The target is the methyl-accepting transducer domain-containing protein of Hansschlegelia quercus, possibly just one domain of it.

Target sequence: MNGSIDQILKTLKTLRLLSLNARIEAARANEHGAGFSVVAQEMMGLANAGETVTRAIENELARLNDAIRL

Starting minibinder: MSKPSKAEKKVMKRVVLALEQIENIMDDFSDEELEALDSRIEYIAYLAEAVANGLDPEAVPALPPPPKFKNRAEAREFFERVRRRVRRIID

The two are predicted to dock like this:
Amino acid sequence: MNGSIDQILKTLKTLRLLSLNARIEAARANEHGAGFSVVAQEMMGLANAGETVTRAIENELARLNDAIRL
Amino acid sequence: MSKPSKAEKKVMKRVVLALEQIENIMDDFSDEELEALDSRIEYIAYLAEAVANGLDPEAVPALPPPPKFKNRAEAREFFERVRRRVRRIID
């Protein structure tokens, strides 16, 4: 679980960077590259949504740790 | 079918690598967590396939909704097919 959260955050960061780079390169590309810029924009949305889910998990774990301290 | 330019291939290669990361996400999240992401994942795969086939991205909202995945294995197989199709265009 803890190692899984770190791996998830790294995977989401990589997805975000690849998506950003694809959008930057699409600005130099012809019409076909512009189409994939739209795909990259949606992938950035997924990365943002995935981070929100991951942060919710981290917060829940922190609350559980506080509750277990008896 | 026209071949992509070097600049377009670079964009598509980054998209292929990003699709691989989405497959890793499907392995790393629980089924409950994936359910929260399902609509985005389905849309991305559908959009990537449509664009790879030369569809105008402005026409994508008029397309039928993508099929829902019944399980994680089905979703991963669909993404692998899309990724291979995009890579084939690059090669």

Every structure and binding outcome here comes from prediction, not measurement.

## Mutant 1

What does V51A do to the binder, whose Val51 rests against target Gly35, Phe36 and Val39?

Predicted binding is greatly reduced, and no reliable pose emerges. Alanine is probably too small to cover this hydrophobic patch.

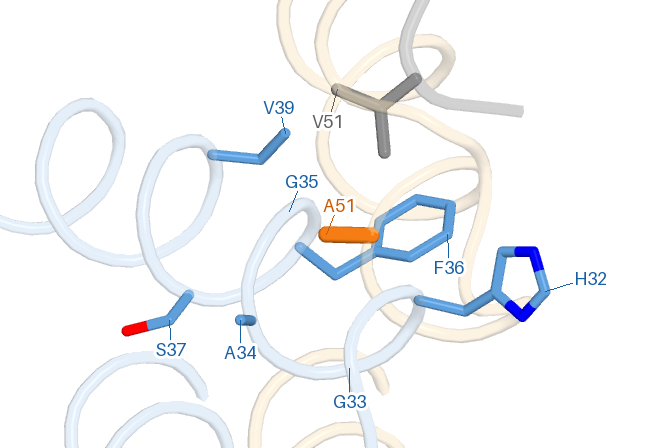
V51A is overlaid on the earlier pose, with the old side chain gray, the new one orange, and target residues including Gly35, Phe36 and Val39 blue. Dashes in these pictures mark polar contacts in a single prediction; a bond that most other predictions lack is treated as absent in the text.

## Mutant 2

How do E8Q, V11R and A18L fare, when binder Glu8 hydrogen-bonds to the target's His32 backbone, Val11 touches target Glu25 and Ala26, and Ala18 meets target Leu18 and Met43?

The modelled interface deteriorates sharply, leaving the binder's placement uncertain. Arginine and leucine may crowd sites that held smaller side chains, though no replacement is tested alone.

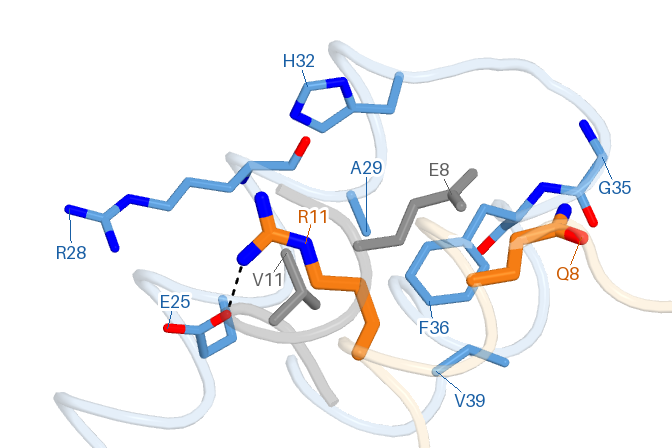
V11R and E8Q appear near target Glu25, Ala29 and His32.

## Mutant 3

What follows from K10G, V11I and R40E, where binder Lys10 touches target Glu25, Val11 meets target Glu25 and Ala26, and Arg40 lies along target Gly45, Leu46 and Ala49?

The mutant is far less likely to bind, by the model, and has no convincing pose. Glycine might loosen the first helix, but the added bulk or reversed charge could also matter.

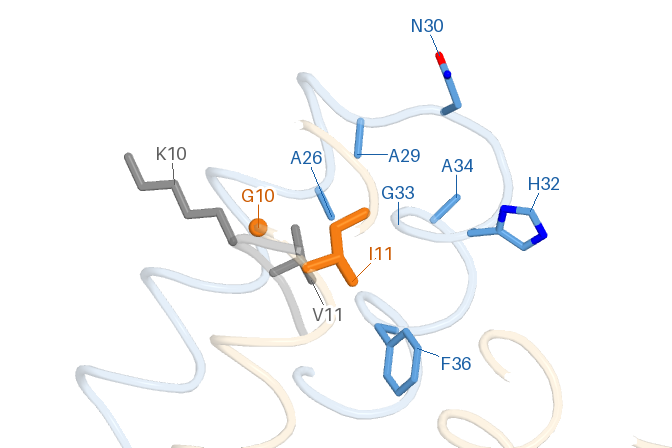
V11I and K10G are overlaid on the earlier pose near target Ala26, Ala29 and Phe36.

## Mutant 4

What about E8D, L37N and D91N, given that binder Glu8 contacts target His32, Leu37 covers target Leu46, Ala49 and Gly50, and Asp91 has no steady partner?

The set is expected to hurt badly, and no dependable complex forms. Polar asparagine may be a poor substitute for leucine on a nonpolar surface.

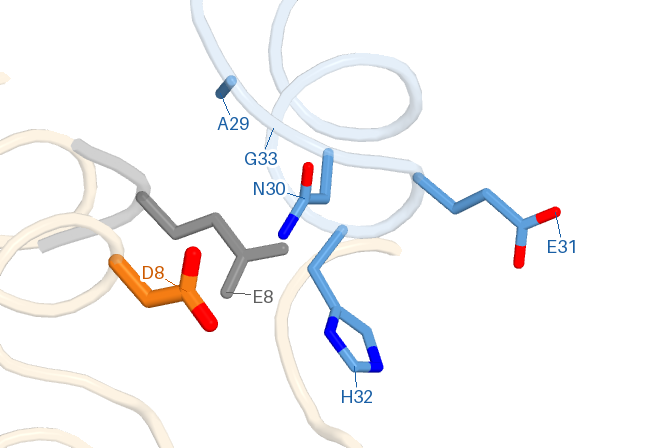
E8D is overlaid on the earlier pose beside target Asn30, His32 and Gly33.

## Mutant 5

What does E8D do alone, shortening the binder side chain that reaches target His32?

Predicted binding is greatly improved, making this the running best. Asp8 hydrogen-bonds to the backbone of target Asn30 and Gly33, while binder Ser2 and Pro4 gain contacts with target His32. The shorter side chain seems to fit this loop more closely. This also points to L37N or D91N, more plausibly the former, as the previous mutant's problem.

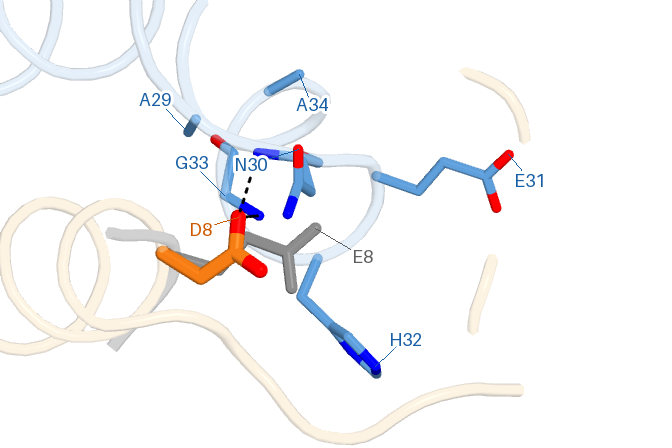
E8D is shown with target Asn30, His32 and Gly33.

## Mutant 6

How does the binder take R14F, V15A and I25L, where Arg14 touches target Ala22, Val15 meets target Phe36, and Ile25 meets target Thr11 and Leu12?

The modelled interaction gets much weaker, with no trustworthy pose. Reduced cover for target Phe36 is one possible cause among the three changes.

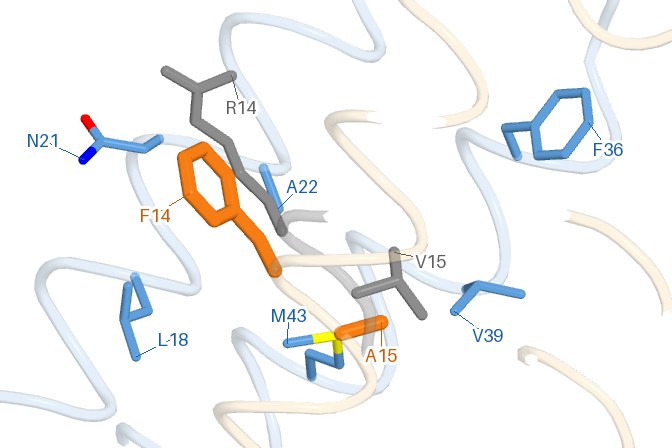
R14F and V15A appear with target Asn21, Ala22 and Phe36.

## Mutant 7

What comes of M1F, L17F and V51L, when binder Met1 lacks a steady contact, Leu17 touches target Leu18, and Val51 covers target Gly35, Phe36 and Val39?

Binding becomes far less likely, by the model, which cannot place the binder reliably. Larger side chains at 17 or 51 may hold the helices apart.

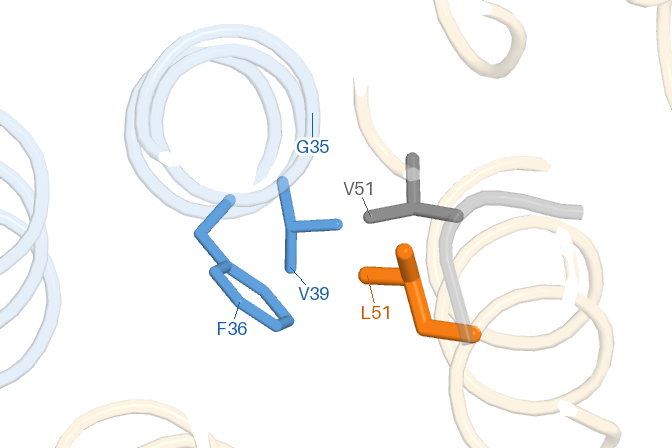
V51L is shown with target Gly35, Phe36 and Val39.

## Mutant 8

What happens when I44V trims binder Ile44, which lies against target Glu42, Met43 and Leu46?

The modelled interface improves, and I44V joins E8D in the running best. Val44 keeps target Glu42 and Met43, and binder Val60 reaches target Val38, although contacts with target Gly35 and Gly50 are reduced. The smaller side chain may let the helices settle together differently.

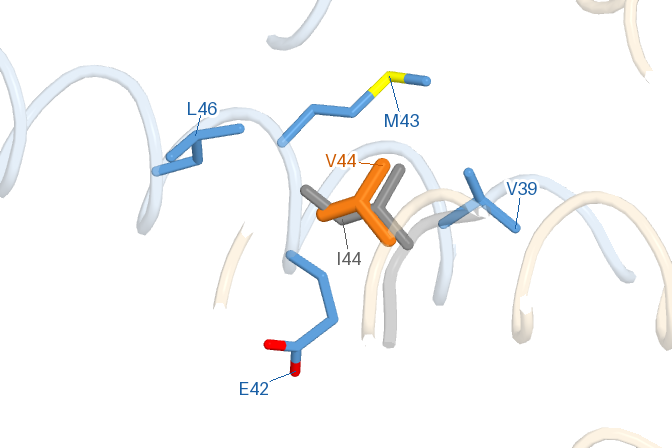
I44V sits among target Val39, Glu42, Met43 and Leu46.

## Mutant 9

How do S2P, R14H and D56T fare, where binder Ser2 makes a backbone hydrogen bond to target His32, Arg14 touches target Asn21 and Ala22, and Asp56 has no regular partner?

Predicted binding is severely reduced, and the pose is unresolved. Proline restricts the backbone and lacks an amide hydrogen, so it might disturb the bond to target His32, but its effect is not isolated.

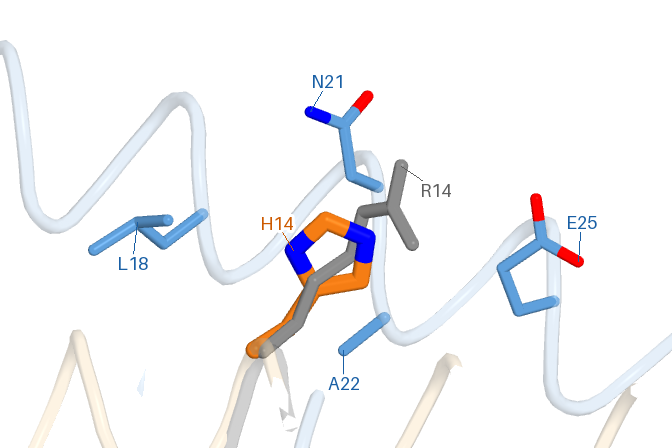
R14H appears near target Leu18, Asn21, Ala22 and Glu25.

## Mutant 10

What does L47I change, given that binder Leu47 contacts target Val38, Val39 and Glu42?

The modelled interaction gets weaker. Ile47 retains target Val38 and Glu42 but loses Val39, and distant contacts shift. Branching nearer the backbone probably suits this patch less well.

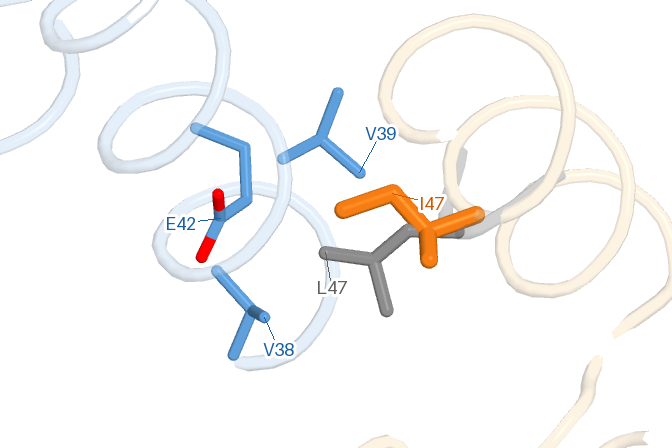
L47I is shown with target Val38, Val39 and Glu42.

## Mutant 11

What about R14H, I25L and P61R, where binder Arg14 meets target Asn21 and Ala22, Ile25 meets target Thr11 and Leu12, and Pro61 makes no lasting contact?

The trio is expected to help, and all three enter the running best. His14 and Leu25 keep the same partners and Arg61 gains none, while binder Glu32 reaches target Ile57 and binder Glu33 hydrogen-bonds to target Thr54. No single replacement can be credited, but R14H and I25L are evidently tolerable in this combination.

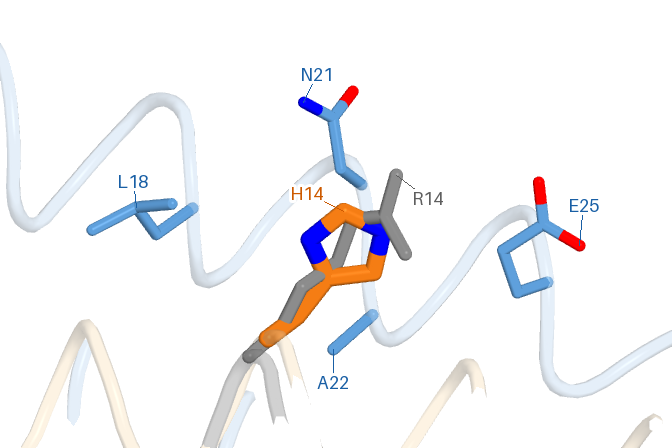
R14H is drawn beside target Leu18, Asn21, Ala22 and Glu25.

## Mutant 12

What is the effect of D8S, when binder Asp8 nestles against target Asn30, His32 and Gly33, bonding to the loop's backbone?

Predicted binding is reduced. Ser8 keeps the backbone hydrogen bonds and adds a bond to target Asn30, but no longer packs against Asn30 or Gly33. Aspartate's shape or charge may therefore matter beyond hydrogen bonding.

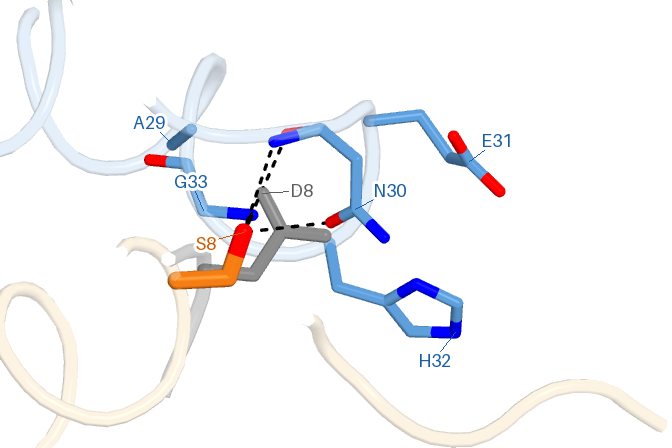
D8S appears with target Asn30, His32 and Gly33.

## Mutant 13

What does A52K do at binder Ala52, which only grazes target Phe36?

The modelled interface deteriorates drastically, with no credible pose. A long, charged lysine may not fit beside this aromatic ring, though so faint a contact explains little.

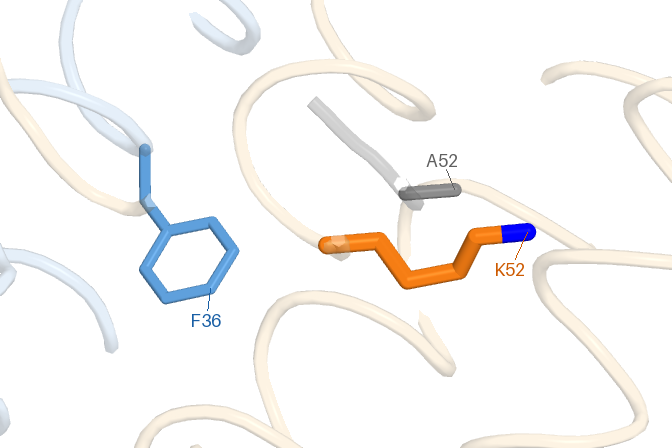
A52K is shown beside target Phe36.

## Mutant 14

How do D8N, R40F and V86W fare, where binder Asp8 bonds to target Asn30 and Gly33, Arg40 lines target Gly45, Leu46 and Ala49, and Val86 touches target Phe36?

This mutant is much less likely to bind, by the model, and finds no settled placement. The lost charges or either bulky ring could be responsible.

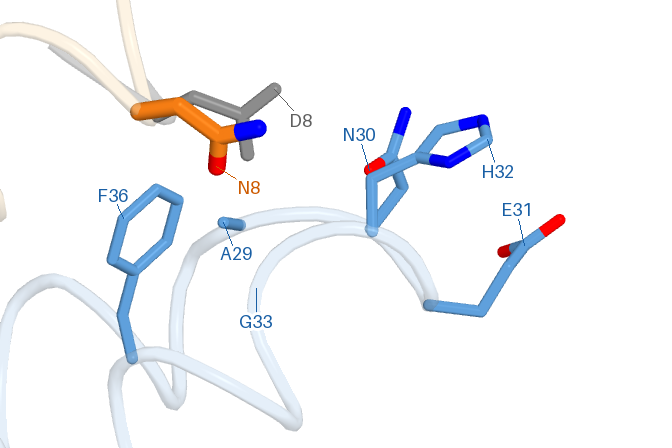
D8N appears near target Asn30, His32, Gly33 and Phe36.

## Mutant 15

What happens with L25F, which puts a ring where binder Leu25 meets target Thr11 and Leu12?

The replacement is expected to hurt. Phe25 keeps those partners and adds target Leu15 and Leu46, but binder Glu32 and Glu33 lose target Ile57 and Thr54, respectively. The ring may gain its local contacts by displacing the neighbouring helix.

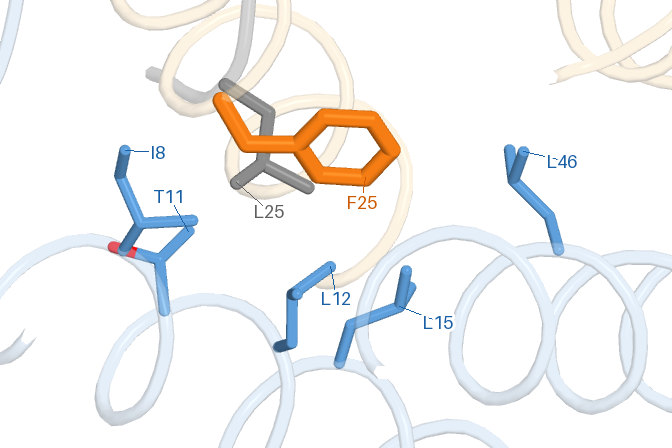
L25F sits among target Thr11, Leu12, Leu15 and Leu46.

## Mutant 16

What follows from R61Q, at a binder arginine with no steady target contact?

Predicted binding is essentially unchanged, and the running best keeps Arg61. Gln61 also has no regular partner, suggesting that the charge here matters little.

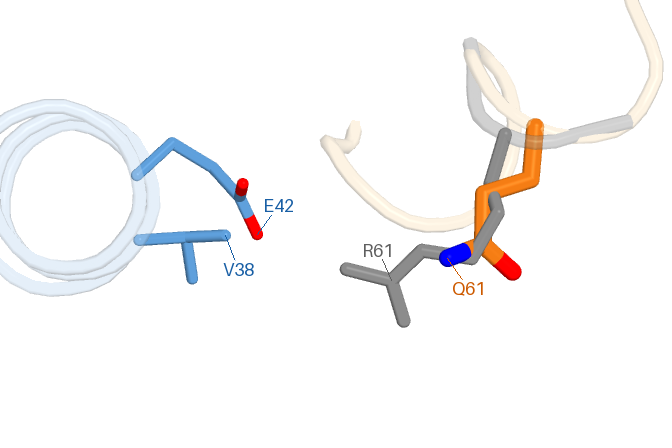
R61Q is drawn with target Val38 and Glu42.

## Mutant 17

What comes of D8E, H14R and P57A, when binder Asp8 bonds to target Asn30 and Gly33, His14 touches target Asn21 and Ala22, and Pro57 meets target Gly35 and Val38?

The modelled interaction gets far weaker. Glu8 touches only target His32, Arg14 only target Ala22, and Ala57 shifts to target Ala34. Binder Ser2 and Pro4 release target His32, although binder Arg40 gains a salt bridge to target Glu42. Given the effect of E8D alone, its reversal probably contributes.

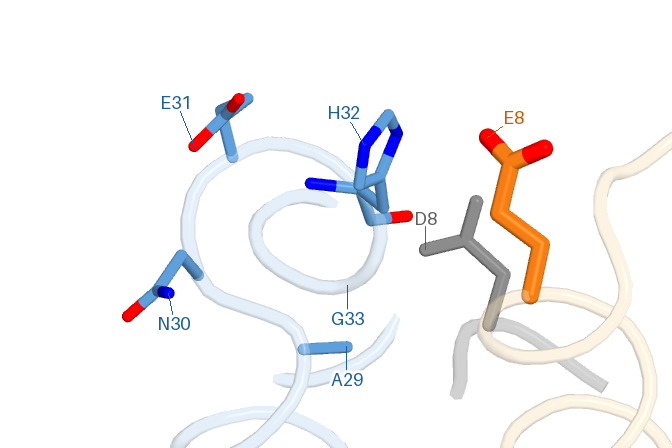
D8E is shown with target Asn30, His32 and Gly33.

## Mutant 18

How does H14F fare, where binder His14 rests on target Asn21 and Ala22?

Predicted binding stays about the same, so His14 remains. Phe14 keeps both partners and adds target Glu25, which also forms a salt bridge with binder Lys10. The site appears to accept either ring, and the extra contacts bring no clear gain.

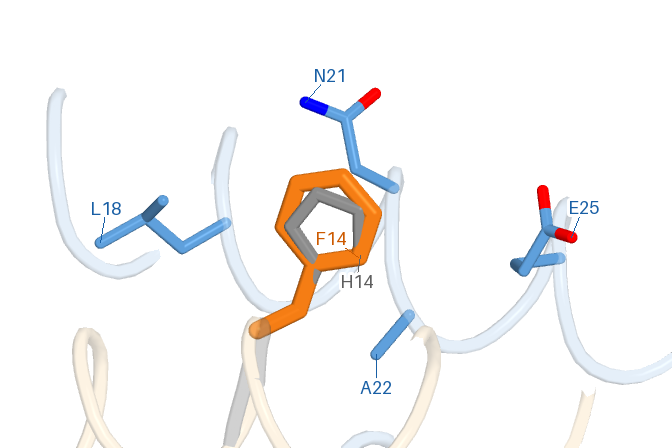
H14F appears with target Asn21, Ala22 and Glu25.

## Mutant 19

What do M12H, L25N and L37V do, where binder Met12 touches target Phe36, Leu25 meets target Thr11 and Leu12, and Leu37 covers target Leu46, Ala49, Gly50 and Val53?

The modelled interface deteriorates greatly, and no reliable pose remains. More polar or shorter side chains probably erode the hydrophobic packing, though their effects cannot be separated.

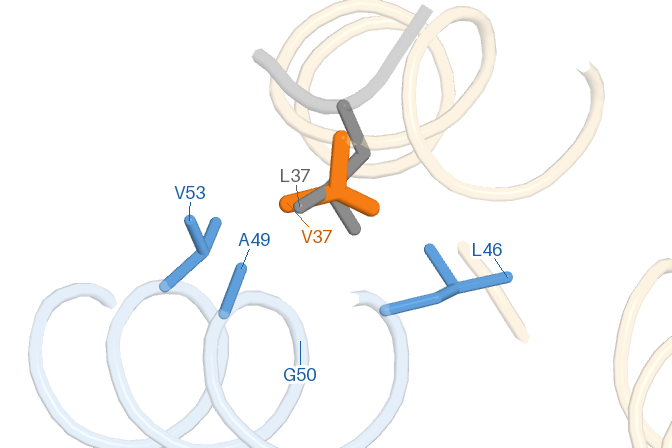
L37V is overlaid on the earlier pose near target Leu46, Ala49, Gly50 and Val53.

## What the target wants

The best design overall carries E8D, R14H, I25L, I44V and P61R, and its predicted binding is greatly improved over the start.

Final sequence: MSKPSKADKKVMKHVVLALEQIENLMDDFSDEELEALDSRIEYVAYLAEAVANGLDPEAVRALPPPPKFKNRAEAREFFERVRRRVRRIID

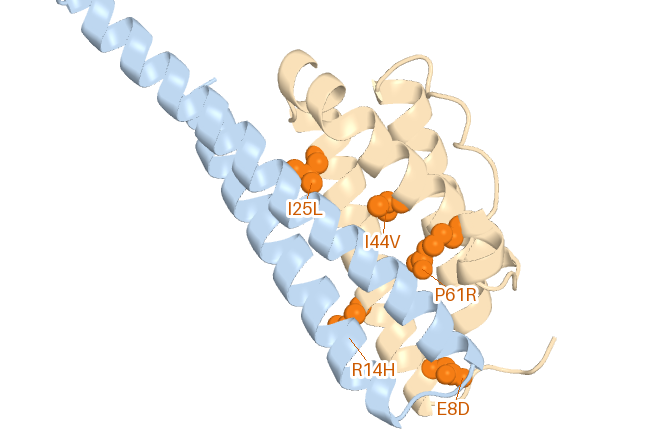
The final complex shows the target in pale blue and the binder in pale orange, with side chains that differ from the start as orange spheres.

The predictions favor aspartate at binder position 8, bonded to the backbone of target Asn30 and Gly33, over glutamate or serine. Along the target's helices they favor closely fitted aliphatic side chains: binder Val44 against target Met43, Leu47 against target Val38 and Val39, Val51 against target Phe36, and Leu25 against target Thr11 and Leu12. Binder Val11, Met12, Val15 and Leu37 extend this nonpolar face, though they are changed only in combinations. Position 14 accepts histidine or phenylalanine, and position 61 arginine or glutamine.

The predictions disfavor alanine at binder position 51, lysine at 52, isoleucine at 47 and phenylalanine at 25, along with combinations that put polar or much larger residues on the nonpolar face. Fit appears to count for more than added contacts.